The surface this antibody Fv covered was made of two helices and the loops and strands beside them, on a catechol 2,3-dioxygenase-like lactoylglutathione lyase family enzyme from Gammaproteobacteria. Every structure and binding outcome here came from computation, not measurement.

The target sequence: MISRIDHIVLTVADIEQSVQFYVKVLGMEEVTFGNGRRAVKFGNQKINFQTIGQELRNHSLEGSGDLCLITNWKLEDVIAHLESNQVNLLEGPVEKSGANGMITSIYFNDLDNNLVEVSRYIDQEQSDL

The starting design: VH: QVQLQESGPGLVAPSQSLSITCTVSGFSLTNNNVNWVRQPPGKGLEWLGMISYTGRTYYNSALKSRLSISKDNSKSQVFLKMNSLHTDDTARYYCARVNYGSMDYWGQGTTLTVSS VL: DIVLTQSPASLSASVGETVTITCRASGNIKYDLAWYQQKQGKSPQLLVYYASFLADGVPSRFSGSGSGTQYSLKINSLQPEDFGSYYCQHFDSKSITFGGGTKLEIK

Predicted starting complex, target first:
């Protein structure tokens, strides 16, 4: 029935600044859709943003987000990029179980304390050598 | 609770070296960057340098030749060394935790006086 | 290198007034700006990070705004505890720069 996630919505204090954060820190592509709504895109998926109460049906709060993003970069290069943007790590690199096998993960918060995990599959790490 | 505390010599003669220790608690130096900032009496804030959680160091270009920042992750300590002191180096010296390029927690600072 | 020009250098205002302090950058800094309050004899305290995000515990009468090269800190309904010095600060991947400061005195 369901094949994949198309998009998720994060609740943030300032949509444009969150767009710029995800563009700068994670290399995502900014997107404008609908009647001027702002989002970020990566691969075949996107993250939409709202402010608290903007969508009455969406009850999520600032900081409720918890997502795991897969990268094709070497994790040390992701860490160097986070460091250059002065974003602290909460944890990692650490091994975790992903949806399709073992991953190595790093964790940080975004500007609204949503949790962001960036991960690389361990089999892919070995093939890079 | 996140805390930073600076510890230094207080009074130093010109041409000697400064060594200040920042002891941190409530966070890990393996996950967090630390800045050094000074403030001369009655003047504004001046950034000295930073040590990142990966151990890279960055310095104010005007002071780079005299500065050295290092850390000991296991002791939760960051070290500032400044050589060839002169009276213009008299200031209050702070260490501060960095996140999102901003300093969200500061130590109380320690005063350095450079005088004969 | 980015240079921050902060204005005014000093400001006198009465309790209850609204004041605005500005920080102009010599080039586009893309929201990489913070604001600090320093009361006399105390360490600086973070008020705003990433141009507009209020630090924990900062009263909602403080707000940050701006984009590109021009940024502002606004204090609504000034309180007696708000006097002191205010600094803007920019960062990039390798350096941090402070503005010259604004001394806010209560009339």
């Amino acid at each position: 029935m369901i094949s994949r996630i198309d998009h998720i919505v994060l609740t943030v204090a300032d949509i444009e600044q969150s767009v710029q954060f995800y563009v700068k820190v994670l290399g995502m592509e900014e997107v404008t859709f609908g009647n001027g709504r702002r989002a970020v895109k990566f691969g075949n998926q996107k993250i939409n943003f709202q402010t608290i109460g903007q969508e009455l049906r969406n009850h999520s709060l600032e900081g409720s987000g918890d997502l795991c993003l897969i990268t094709n970069w070497k994790l040390e290069d992701v860490i160097a990029h986070l460091e250059s943007n002065q974003v602290n790590l909460l944890e990692g690199p650490v091994e975790k179980s992903g949806a399709n096998g073992m991953i190595t993960s790093i964790y940080f918060n975004d500007l609204d304390n949503n949790l962001v995990e960036v991960s690389r599959y361990i089999d892919q790490e070995q093939s890079d050598l | 609770q996140v805390q930073l505390q600076e510890s230094g010599p207080g009074l130093v003669a010109p041409s000697q070296s400064l060594s200040i220790t920042c002891t941190v608690s409530g966070f890990s130096l393996t996950n967090n960057n630390v800045n050094w900032v000074r403030q001369p009496p009655g003047k504004g804030l001046e950034w000295l340098g930073m040590i990142s959680y990966t151990g890279r160091t960055y310095y104010n270009s005007a002071l780079k030749s005299r500065l050295s920042i290092s850390k000991d992750n296991s002791k939760s300590q960051v070290f500032l060394k400044m050589n060839s002191l002169h009276t213009d180096d008299t200031a209050r010296y702070y260490c501060a935790r960095v996140n999102y390029g901003s300093m969200d927690y500061w130590g109380q600072g320690t005063t350095l006086t450079v005088s004969s | 290198d980015i240079v921050l020009t902060q204005s005014p250098a000093s400001l006198s205002a009465s309790v209850g007034e609204t004041v605005t302090i500005t920080c102009r950058a010599s080039g586009n800094i893309k929201y990489d700006l913070a604001w600090y309050q320093q009361k006399q004899g105390k360490s600086p305290q973070l008020l705003v990070y990433y141009a507009s995000f209020l630090a924990d515990g900062v009263p909602s009468r403080f707000s940050g705004s701006g984009s590109g090269t021009q940024y502002s800190l606004k204090i609504n309904s000034l309180q007696p505890e708000d006097f002191g010095s205010y600094y803007c600060q920019h960062f990039d991947s390798k350096s941090i720069t402070f503005g010259g400061g604004t001394k806010l005195e209560i009339k």

HC and LC mark the antibody's heavy and light chains, numbered sequentially along each; residues without a chain label belong to the target. Each step was built on the incumbent, the best design so far, and compared with it.

We began with HC N31V, HC G101L, LC Y50H and LC I96V. HC N31 paired backbones with L89, HC G101 and LC I96 grazed Q86, and LC Y50 lay against F21 and L111 while hydrogen-bonding to K24. Predicted affinity decreased. The valine in HC kept the L89 pairing, the histidine lost F21 and K24, and the leucine pressed against Q86. Crowding may have shifted CDR-H3, which lost some hydrogen bonds, but no mutation could be singled out.

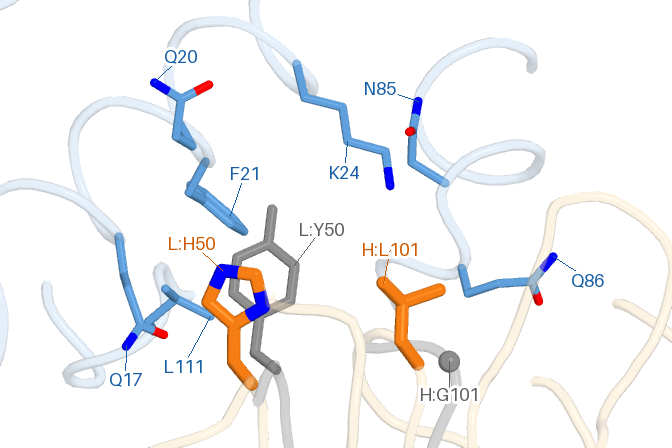
LC Y50H and HC G101L near Q17, F21, K24, Q86 and L111, with old side chains gray, new ones orange and target residues blue. Each close-up shows one of several predicted models, with close polar atoms joined by dashes; the text follows the consensus of the predictions, so the two can differ.

Step two was LC Y31W, in CDR-L1, where tyrosine rested on Q17 and Q20. Predicted affinity held steady, and the incumbent stayed. Tryptophan covered the same glutamines, so either ring seemed to suit this helix face.

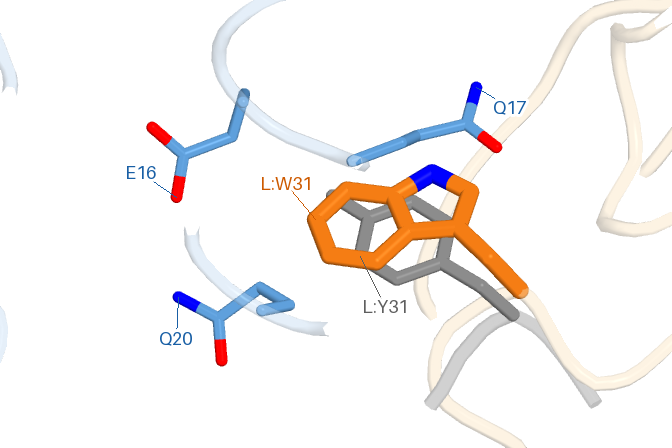
LC Y31W beside E16, Q17 and Q20.

Step three combined HC N32L, HC S52V, HC N99Y and LC Y49L. Both asparagines hydrogen-bonded to N88, the serine to E83, and the framework tyrosine to the L111 backbone. This was a poorer predicted binder. All those bonds disappeared, and HC Y53 loosened its hold too. Greasier side chains probably left polar target groups short of partners.

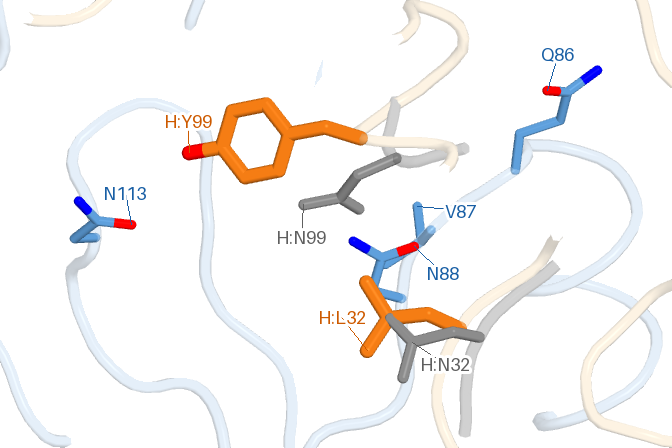
HC N99Y and HC N32L around Q86, V87, N88 and N113.

Next came HC Y53M, in CDR-H2. The tyrosine touched E83, N88 and L89 and hydrogen-bonded to the backbone of E83 and V87. Predicted affinity was essentially unchanged, and tyrosine remained. Methionine gave up those bonds but reached I79, so hydrophobic contact apparently made up the difference.

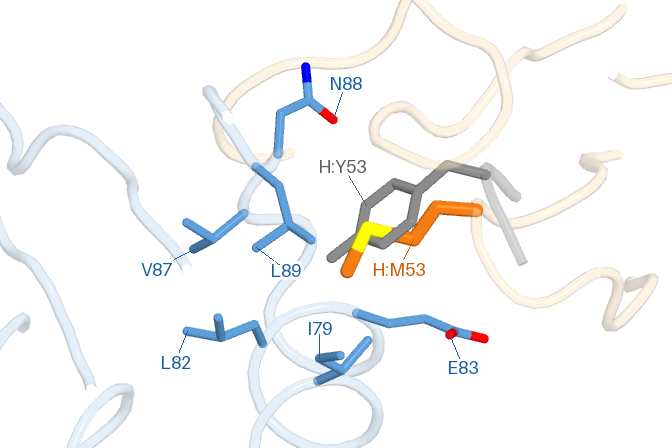
HC Y53M among I79, L82, E83, V87, N88 and L89.

Step five paired LC D32Y with LC Y50N, replacing a salt bridge to K24 and the ring that met F21, K24 and L111. The result was a comparable predicted binder, and it was not kept. The new tyrosine leaned on K24, while the asparagine retained L111 and bonded to Q17 through its backbone. Polar pairing with K24 looked dispensable.

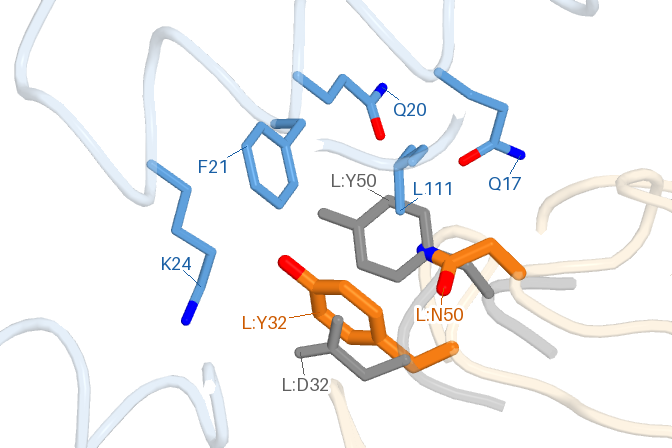
LC Y50N and LC D32Y near Q17, F21, K24 and L111.

In step six, HC R56I replaced a CDR-H2 salt bridge to E83, and HC G101N replaced the glycine skimming Q86. Predicted affinity fell. Isoleucine hardly reached E83, asparagine sat against Q86, and the LC salt bridge to K24 also went. The lost charge may have mattered, although this was another setback involving a side chain at HC 101.

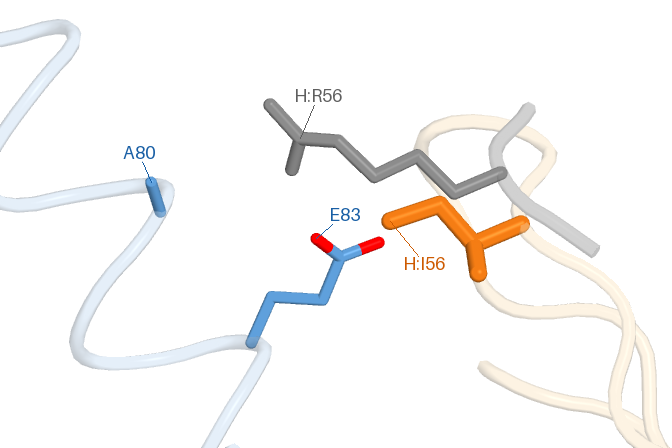
HC R56I beside A80 and E83.

Step seven brought HC N31M, HC T54F, HC R56Y and LC F91Y. The original residues had paired with L89, hydrogen-bonded to E83, formed the E83 salt bridge and rested on Q86, respectively. The design was a far poorer predicted binder. It could not be placed reliably on the target, so there were no contacts to read. Swapping two polar partners of E83 for aromatic rings was one plausible cause.

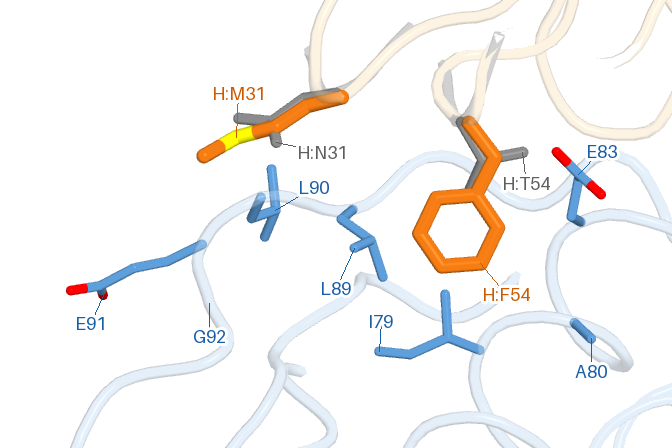
HC N31M and HC T54F near I79, E83, L89 and L90.

Step eight made HC Y100F, LC Y31W, LC F53L and LC S93D. HC Y100, in CDR-H3, lay among F21, D110 and L111 and hydrogen-bonded to the backbone of N109 and D110. LC Y31 covered Q17 and Q20, LC F53 touched A13, Q17 and L111, and LC S93 met S84.

Predicted affinity increased, and all four mutations entered the incumbent. The new phenylalanine lost the hydroxyl's bonds but added V87, keeping its backbone pairing with Q86. Tryptophan held both glutamines, leucine kept only L111, and aspartate scarcely met S84. A nonpolar ring may have suited the largely hydrophobic pocket, but the credit belonged to the group.

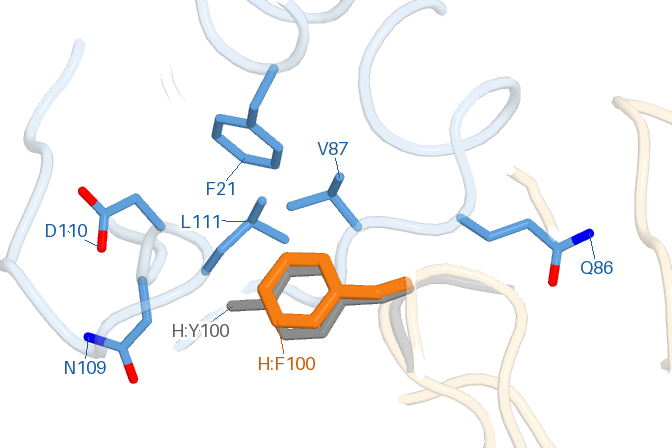
HC Y100F among F21, Q86, V87, N109, D110 and L111.

Step nine tried HC Y53D, HC R56K, LC S52T and LC F91M. The tyrosine had spanned E83 to L89, the arginine paired with E83, the serine now hydrogen-bonded to D14, and the phenylalanine lay on Q86. Predicted affinity dropped sharply, and no dependable complex emerged. Since methionine had been tolerated at HC 53, a short, negative side chain beside E83 and L89 was a reasonable suspect, though not an isolated one.

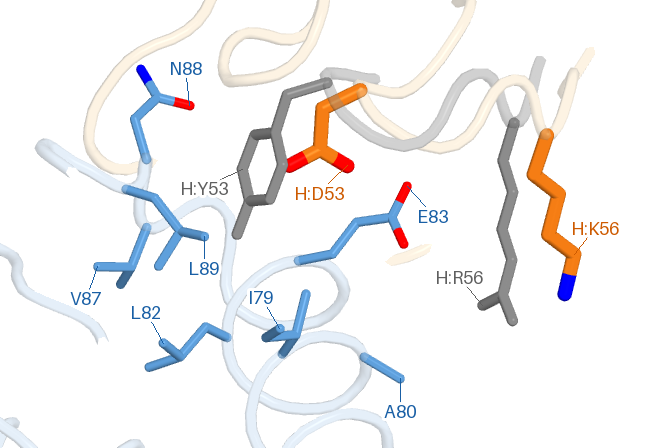
HC Y53D and HC R56K near I79, E83, V87, N88 and L89.

Step ten was HC M50Y with HC V98N. The methionine, in CDR-H2, touched Q86, and the valine, in CDR-H3, bonded to N88 through its backbone. Predicted affinity barely moved, so the incumbent stood. Asparagine kept that bond and added one to Q86, while tyrosine made only glancing contact. Gain and loss may have cancelled.

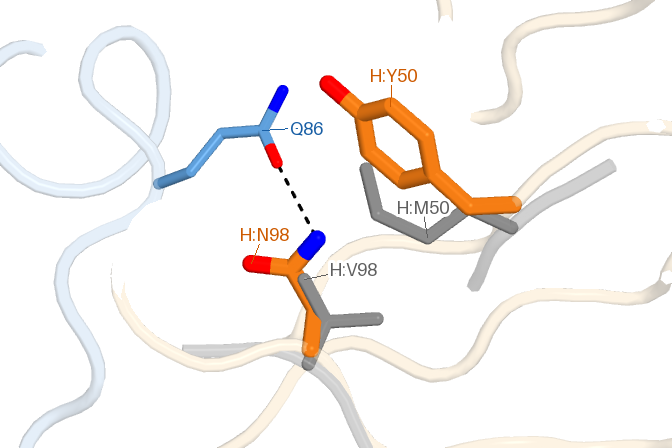
HC V98N and HC M50Y around Q86.

Then came HC N33H and LC S95I. The CDR-H1 asparagine made a backbone hydrogen bond to N88, and the CDR-L3 serine had no lasting target contact. A poorer predicted binder resulted. Histidine kept the N88 bond, touched E83 and Q86, and bonded to the E83 backbone, while isoleucine stayed clear of the target. These added contacts did not explain the decline.

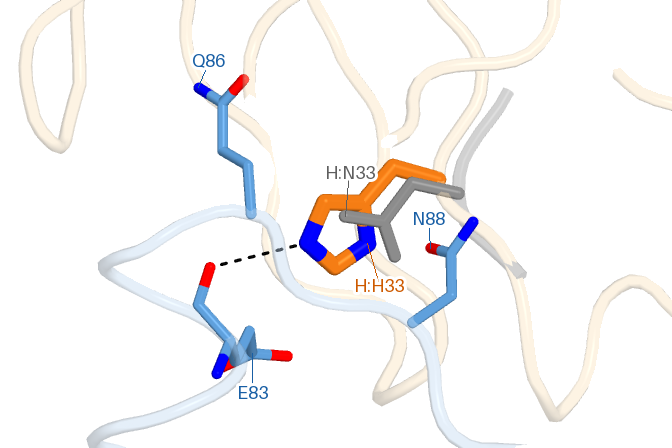
HC N33H near E83, Q86 and N88.

Step twelve combined LC A51L, at a CDR-L2 position that brushed Q17, with LC S95T, away from the target. There was no real change in predicted affinity, and neither was retained. Both new residues remained peripheral. HC N33 and HC N99 lost bonds to N88, which suggested that those bonds were not essential.

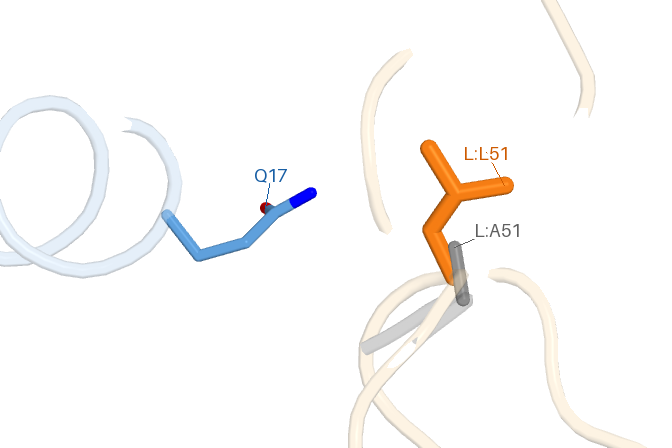
LC A51L beside Q17.

Step thirteen made HC S52G and LC D32A, removing a hydrogen bond to E83 and the salt bridge to K24. This was a better predicted binder, and it became the incumbent. Glycine only grazed E83, and alanine had no stable contact. However, HC N33 gained a bond to the E83 backbone, and HC Y53 reached I79 and bonded to E83 through its own backbone. Glycine may have let CDR-H2 settle closer, consistent with bulkier valine appearing in an earlier setback, though the alanine could also have contributed.

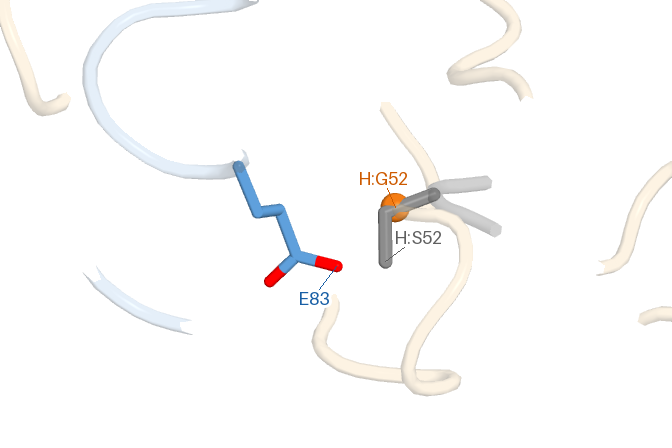
HC S52G beside E83.

Step fourteen applied HC Y53M and HC F100Y. The tyrosine now covered I79, E83, N88 and L89, and the phenylalanine sat among F21, V87, D110 and L111. Predicted affinity stayed level, leaving the incumbent in place. Methionine added L82 but lost the hydroxyl's bonds, while the restored tyrosine regained bonds to N109 and D110 and lost V87. Both sites seemed to accept either residue, which cautioned against crediting step eight to phenylalanine alone.

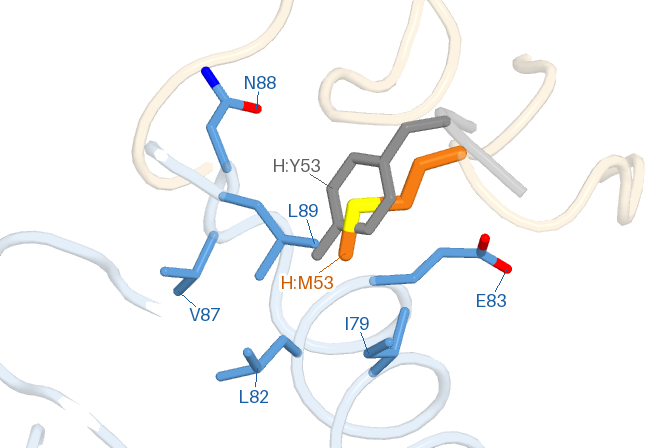
HC Y53M among I79, L82, E83, V87, N88 and L89.

Step fifteen was LC I96T, in CDR-L3, where isoleucine lightly touched Q86. Predicted affinity rose, and threonine was kept. It touched Q86 just as lightly, and HC N33 and HC N99 lost contacts with N88, so the contacts did not account for the gain. Valine, similar in size, had appeared in a poorer combination, so polarity near the glutamine was one guess.

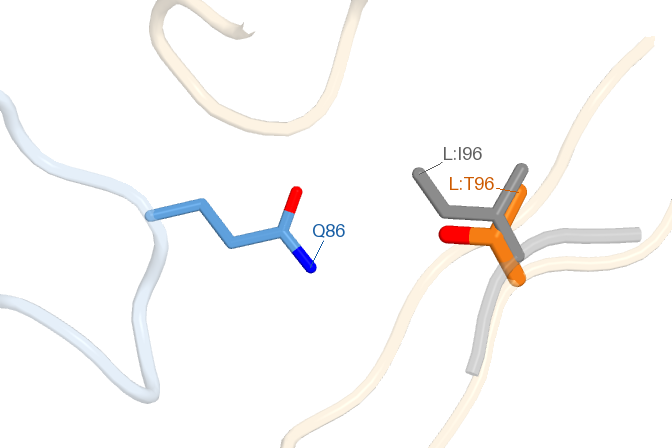
LC I96T beside Q86.

That design was the best overall, a far better predicted binder than the start, with a confidently modelled interface. It carried HC S52G and Y100F, together with LC Y31W, D32A, F53L, S93D and I96T.

The final sequence: VH: QVQLQESGPGLVAPSQSLSITCTVSGFSLTNNNVNWVRQPPGKGLEWLGMIGYTGRTYYNSALKSRLSISKDNSKSQVFLKMNSLHTDDTARYYCARVNFGSMDYWGQGTTLTVSS VL: DIVLTQSPASLSASVGETVTITCRASGNIKWALAWYQQKQGKSPQLLVYYASLLADGVPSRFSGSGSGTQYSLKINSLQPEDFGSYYCQHFDDKSTTFGGGTKLEIK

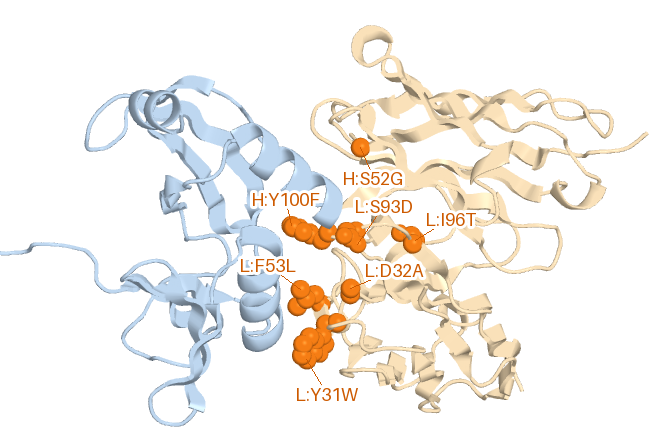
The whole final complex, with the target pale blue, the binder pale orange and side chains that differ from the start as orange spheres.

So what did this target want? The predictions favored an aromatic ring at HC 100 against F21, D110 and L111, and tyrosine or methionine at HC 53 across I79 and L89. They favored polar partners for E83 and N88, supplied in the final design by HC T54, Y58 and N32, along with backbone pairing to Q86 and L89. Around Q86, the best design had LC F91 and a small polar residue at LC 96. An aromatic at LC 31 covered Q17 and Q20, and LC Y49, Y50 and L53 met L111.

The predictions also favored room at HC 52 and did not require a salt bridge to K24. With the caveat that these mutations came in groups, they argued against side chains at HC 101, negative charge at HC 53, replacing HC R56 or LC F91, and stripping polar partners from E83 and N88 wholesale.